Designing a minibinder for phosphomevalonate kinase

The surface this binder covers on phosphomevalonate kinase, from jawed vertebrates, consists of helices and neighboring loops, with hydrophobic side chains set among charged ones. The binder has 66 residues, forming three helices and a tail. All structures and binding outcomes here are predictions, with no affinity measurements behind them.

Target sequence: MWNTTMTSTQARIILLFSGKRKSGKDYVTDVIQKRLTAEMCCILRLSAPLKQQYAKDHSLDYEELLGSGQYKESYRADMICWGEMKRQQDSGFFCRLAIKHATQPIWIISDCRRMSDVQWFHEEFPDRCICVRVEASEQTRSQRGWRYATGIDDAESECGLDEGVKFDFIIRNDGADDVLEKQLEDLLSLIKSREEESNTLHNIKPEK

Starting binder: SMEELERIVEEFEKMADEHGGAAYVLLYLMRKAIEANDLERLKFLVEVFAILAAGDDDYYGDSSNQ

Predicted starting complex, target first:
Amino acid sequence: MWNTTMTSTQARIILLFSGKRKSGKDYVTDVIQKRLTAEMCCILRLSAPLKQQYAKDHSLDYEELLGSGQYKESYRADMICWGEMKRQQDSGFFCRLAIKHATQPIWIISDCRRMSDVQWFHEEFPDRCICVRVEASEQTRSQRGWRYATGIDDAESECGLDEGVKFDFIIRNDGADDVLEKQLEDLLSLIKSREEESNTLHNIKPEK
Amino acid sequence: SMEELERIVEEFEKMADEHGGAAYVLLYLMRKAIEANDLERLKFLVEVFAILAAGDDDYYGDSSNQ
């Protein structure tokens, strides 16, 4: 029996969000989702299924892994290693798990970090993806508590989308509330325009 | 290069206490990879450490990194 998460035909619009630490990406995705409503839009994290799947595959206590105690600490390194090995073997592994139960017509994928994440969604959902980058200057990010750490901020997990991705929309989040609001409204307009085009194409009668 | 990765490992050693026992496990493995001159393994472990250090919520479903 095929899994009910054959979602490749359910989503009309998929927003592929990325942004560096303290860019304000999570604030932006939360605002967009709230304005589109929970009935129309969900936020999906590629990182979210890792802990649950790791617990299942290793016969561990998932609730203890959710905590901040010694149980979680005992498995942290192995869990991250396991996750990275899974991605090397199958770049879509966590992508498929993240969307498995999604039922809304608009998906926000909130944590794209790798070119393979972006490629997987474009291949599985052609013509439905909007690549959105949230940016803030280093000065702004520093004011939000970001501090550059060698090995972390220059790692593949932080820089993997710096080149090679054509972003359809860039949100600059440098502290001017009216500028940010204008960009959010423009993005919402783009999303609604893409949704309307999808509905129109479904209703267009073929020419005879 | 091995030399560039070894400098990164030195920076990671300075921050290990901030990231718990898992950080020390990874640093031990990184040093073993350096001793073995295993560049590919060292690159993998450095990336794993970077993921751990950037925020636990990437792998734990915690909303603190939002």

Each trial mutates the binder and is compared with the best design so far.

1. What does Y to N at position 59, in the tail, do? Computed binding goes up. The tyrosine only grazes target S47, and the asparagine has no steady partner in this model. The binder shifts, however, and its L52 gains a backbone hydrogen bond to target R76. Shedding the ring may let the binder settle better. The mutation is kept.

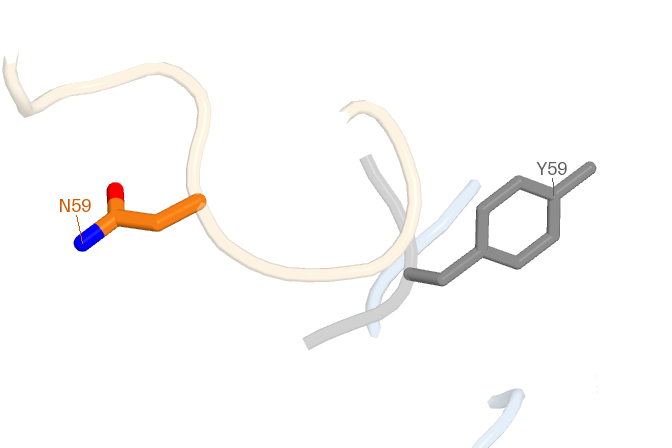
Y to N at position 59, with the old binder overlaid on the new pose and no target residue near enough to draw; close-ups show old side chains gray, new ones orange and target residues blue. Only one of the repeated predictions is pictured each time, with dashes for its possible hydrogen bonds; the discussion ignores those that don't recur across predictions.

2. How does D to S at position 57 fare? The calculation disfavors it. This tail aspartate forms a salt bridge with target R76 and rests against target I80, whereas serine merely brushes target R21. Binder L52 also loses its bond to R76. A neutral side chain cannot replace the charge pairing, which probably explains the drop. D57 stays.

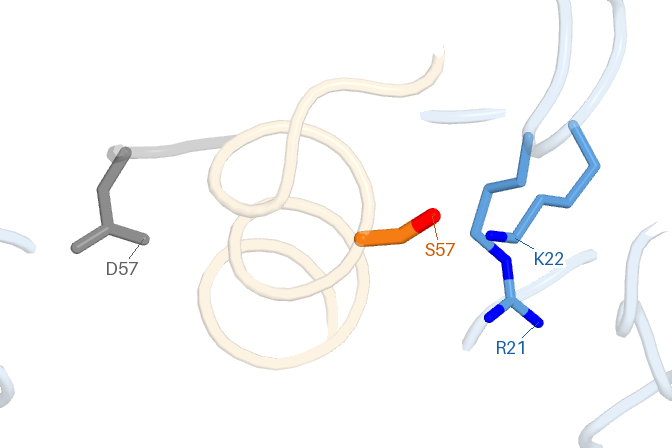
D to S at position 57, with the old binder overlaid on the new pose, near target R21 and K22.

3. What follows from A to L at position 54, in the third helix? Computed binding goes down. Alanine hardly reaches target I152, while leucine presses against target R21, I152 and E158. Despite the added contact, binder L52 loses its bond to target R76. A larger hydrophobic group may sit poorly among these charges, and alanine is retained.

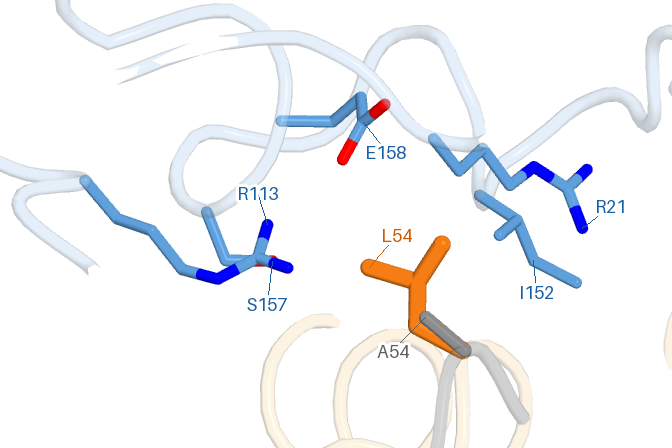
A to L at position 54, with target R21, R113, I152, S157 and E158.

4. What happens with F to Y at position 44? It is strongly disfavored by the calculation. The phenylalanine, in the third helix, lies against target C81, E84, M85 and Q88; with tyrosine, no reliable bound arrangement emerges. The only addition is a hydroxyl, which may lack room or a hydrogen-bonding partner here. F44 remains.

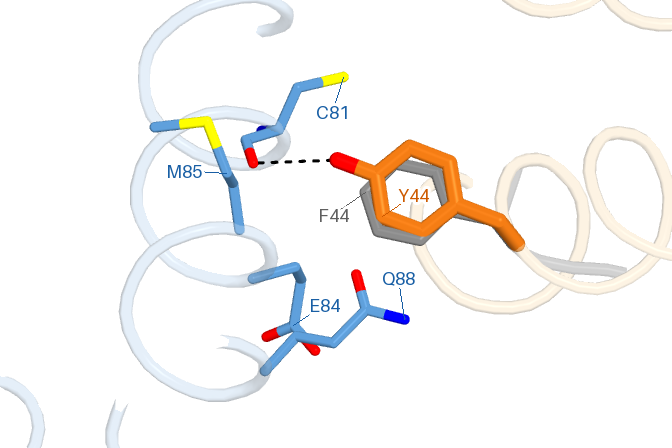
F to Y at position 44, with target C81, E84, M85 and Q88.

5. How do A to V at position 53, A to S at position 54, S to A at position 64 and N to D at position 65 perform together? Computed binding falls. In the third helix, valine keeps alanine's contact with target I152, and serine only skims its neighbors. The two tail positions make little contact before or after. Binder F12 gains target I152, but binder E11 leaves target T150 and binder L52 loses its bond to target R76. No mutation can be singled out, and none is kept.

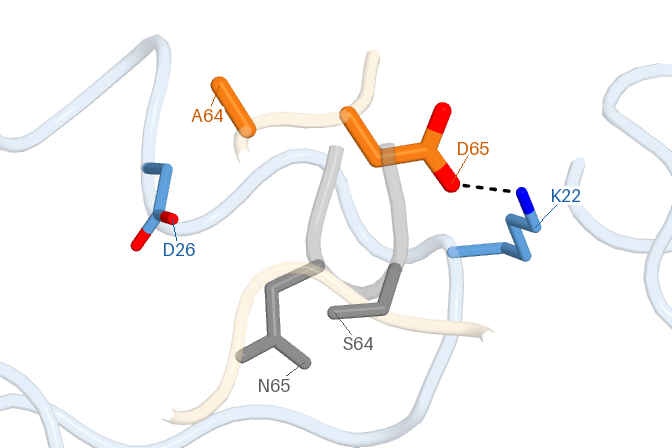
N to D at position 65 and S to A at position 64, with the old binder overlaid on the new pose, near target K22 and D26.

6. What comes of V to Q at position 46, in the third helix? The calculation favors it. Valine has no steady target contact, but glutamine hydrogen-bonds to the backbone of target G151. Its longer, polar side chain plausibly helps by reaching a loop that valine cannot engage. Q46 is carried forward.

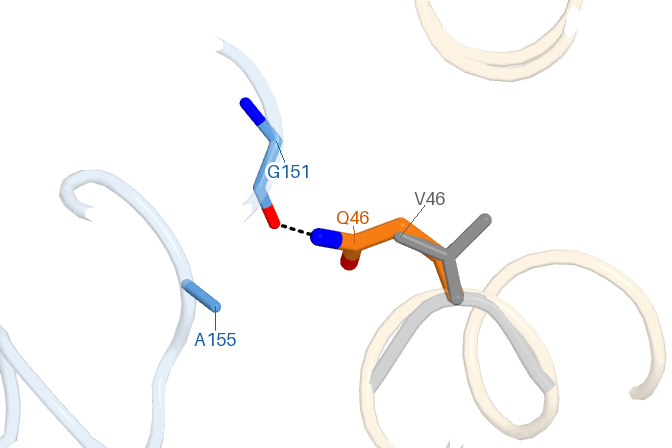
V to Q at position 46, with target G151 and A155.

7. What is the effect of N to L at position 59? Computed binding drops sharply. In the best design so far, this asparagine makes a backbone hydrogen bond with target R45. Leucine loses it and only grazes target S47, K51 and L66, although binder H19 gains a backbone bond to target R76. Taken with the original tyrosine, this suggests that a small polar residue suits the position better than a bulky one. N59 stays.

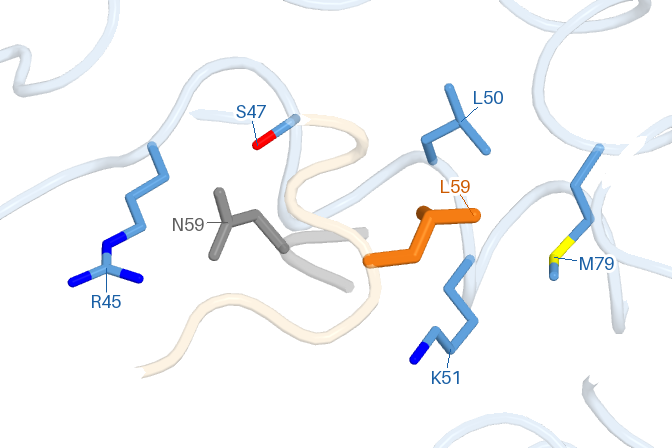
N to L at position 59, with target R45, S47, L50, K51 and M79.

8. How does F to Y at position 44 fare with Q46 present? Again, computed binding goes far down. Where phenylalanine sits against target C81, E84, M85 and Q88, tyrosine has only faint contact with C81 and E84. The binder shifts, and its F12 picks up target I152. The hydroxyl seems to keep the ring from seating, so phenylalanine is retained.

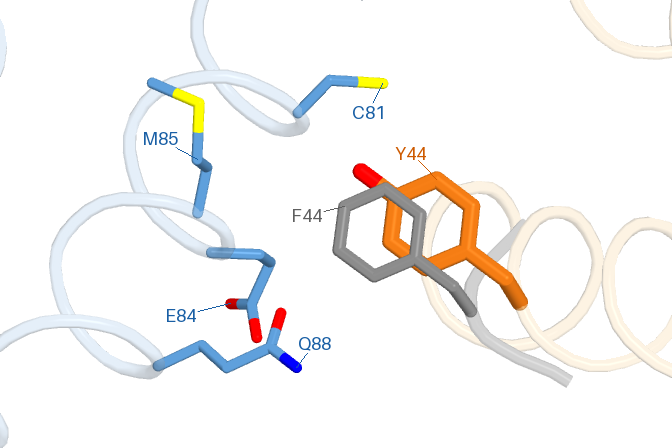
F to Y at position 44, beside target C81, E84, M85 and Q88.

9. What about E to R at position 11, G to E at position 21, L to Y at position 45 and D to S at position 62? Computed binding rises. In the first helix, arginine rests on target T150, where glutamate has no steady contact. In the second, glycine's slight touch on target E73 becomes packing and a backbone hydrogen bond, and the new glutamate also bonds to target Q70. In the third, tyrosine lies against target C81, which leucine scarcely reaches. Tail position 62 stays in light contact with target R45.

Binder H19 gains a backbone bond to target R76, while binder Q46 loses its bond to target G151. The broader contact may explain the gain, but the credit cannot be divided. All four mutations are kept.

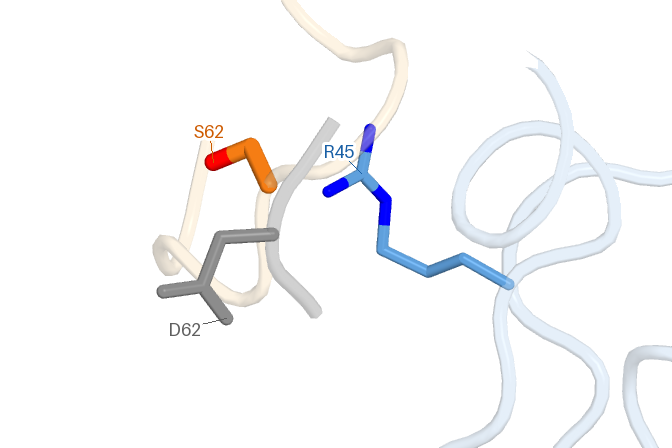
D to S at position 62, with target R45.

10. What does Y to V at position 60 bring? A large fall in computed binding. This tail tyrosine nestles against target S47, L50, K51, M79 and I80, while valine holds no steady contact. The binder shifts, and its G61 loses a backbone-to-backbone hydrogen bond with target A48. The ring appears to anchor the tail in a way that valine is too short to match. Y60 stays.

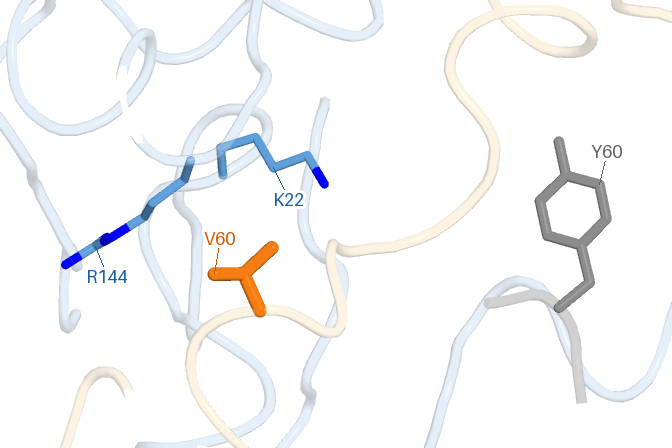
Y to V at position 60, with the old binder overlaid on the new pose, near target K22 and R144.

11. What results from F to H at position 12, F to R at position 44, A to H at position 50 and G to L at position 61? The calculation strongly disfavors the set, and no dependable placement is found. Beforehand, binder F12 covers target G151, binder F44 covers the patch around target M85, binder A50 meets target I152, and binder G61 bonds to target A48. Adding polarity or bulk could disturb any of these, so the cause is unresolved. The set is discarded.

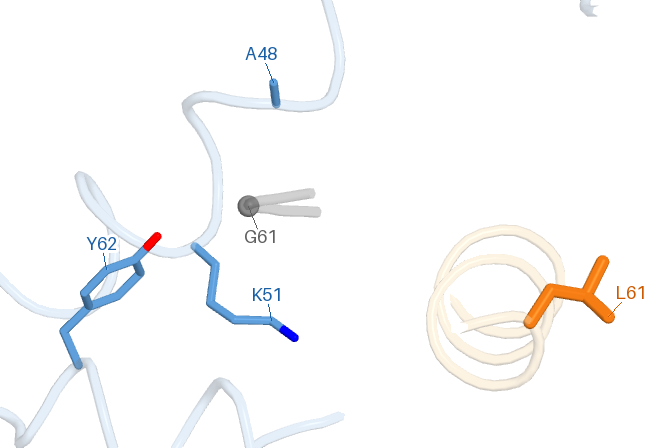
G to L at position 61, overlaid on the earlier design's pose, with target A48, K51 and Y62.

12. How does the binder respond to I to A at position 8, F to Y at position 12, L to F at position 26 and Q to E at position 66? Computed binding goes down steeply, leaving no trustworthy pose. Of the original residues, I8 grazes target T150 and G151, F12 lies on G151, L26 sits on target A77, and Q66 has no steady partner. Larger side chains might crowd the target's glycine and alanine, but no mutation is tested alone. None is kept.

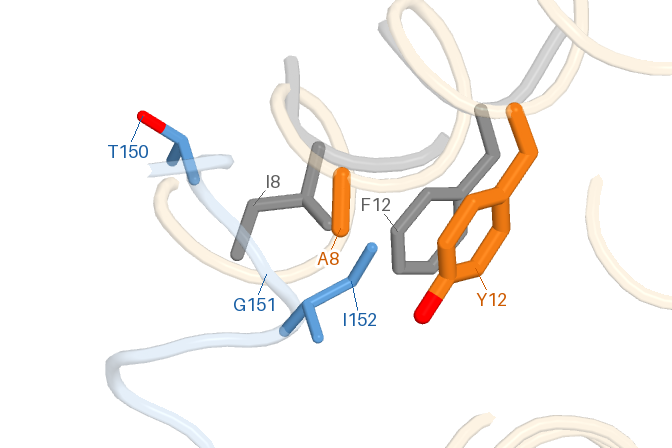
F to Y at position 12 and I to A at position 8, overlaid on the earlier design's pose, with target T150, G151 and I152.

13. Where do I to V at position 8, N to F at position 59, G to D at position 61 and N to D at position 65 lead? They are heavily disfavored by the calculation. Position 8 stays marginal. Phenylalanine trades asparagine's bond to target R45 for packing on target K51. Binder D61 lacks glycine's bond to target A48, and binder D65 comes near the like charge of target D26. Binder Y60 also loses target S47 and L50. A disrupted tail is the likely cause, and the set is dropped.

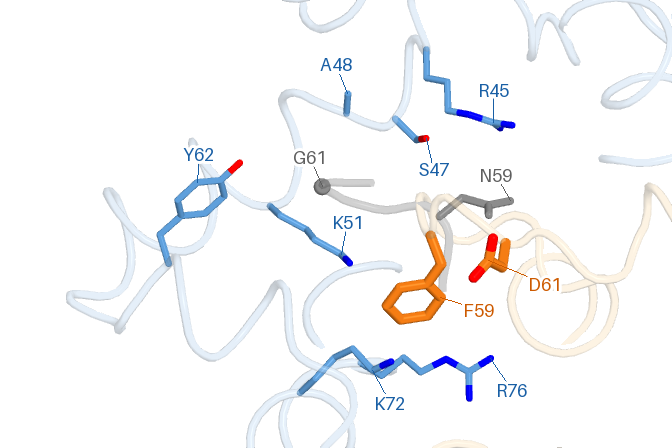
N to F at position 59 and G to D at position 61, with target R45, S47, A48, K51, Y62, K72 and R76.

14. What does L to P at position 26 change? Computed binding falls a long way. Leucine rests on target A77, while the proline variant has no convincing bound pose. Proline cannot donate a backbone hydrogen bond and probably distorts the second helix, so the loss may concern folding as much as contact. L26 remains.

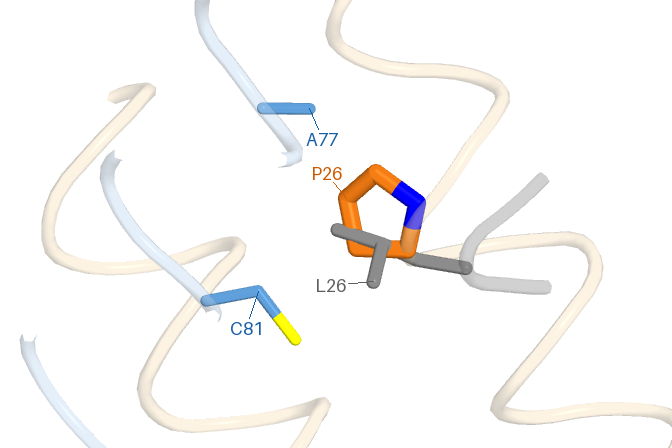
L to P at position 26, with target A77 and C81.

15. How do F to L at position 44, E to T at position 47, Y to R at position 60 and S to Q at position 62 fare? The calculation disfavors them by a wide margin. Leucine keeps target E84 and M85 but misses C81 and Q88. Threonine touches target E84, giving up glutamate's hydrogen bonds to the backbone of target E156 and S157. Arginine holds none of tyrosine's contacts, and position 62 remains peripheral.

The binder shifts: its D56 switches salt bridges from target R113 to R76, and its D57 from target R76 to R21. Several anchors change at once, so none alone takes the blame. The set is not kept.

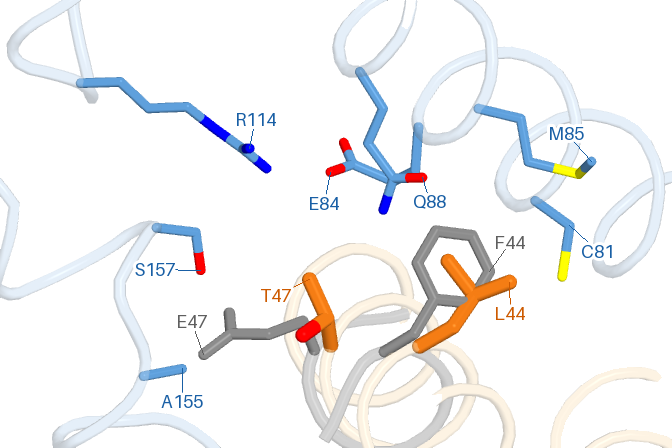
F to L at position 44 and E to T at position 47, with target C81, E84, M85, Q88, R114, A155 and S157.

The best design overall comes from trial 9 and carries R11, E21, Y45, Q46, N59 and S62. Its computed binding is far above that of the start, and its interface is predicted with confidence.

Final binder: SMEELERIVERFEKMADEHGEAAYVLLYLMRKAIEANDLERLKFYQEVFAILAAGDDDNYGSSSNQ

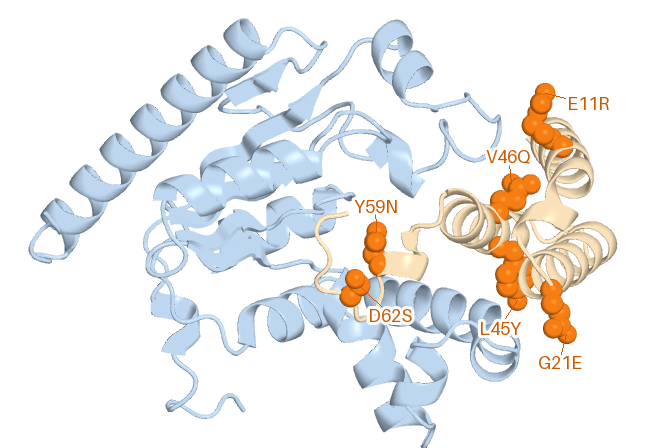
The final complex, with the target pale blue, the binder pale orange and side chains that differ from the start as orange spheres.

The predictions favor a hydrophobic face against the target helix spanning A77 to Q88, with phenylalanine at binder position 44, supported by L26, V48, I51 and L52. Binder F12, M15, A50 and A53 cover the target's G151 and I152, while binder E47 bonds to the backbone of target E156 and S157. In the tail, they favor a small polar residue at 59, a large aromatic at 60 and an acid at 57 facing target R76. Binder D56 and D58 pair with target R113 and K72, though neither is tested. Glutamine is favored at 46, while R11, E21, Y45 and S62 are supported only as a group.

The calculation argues against tyrosine at 44, proline at 26, leucine at 54, bulky hydrophobic residues at 59, and losing either the charge at 57 or the ring at 60.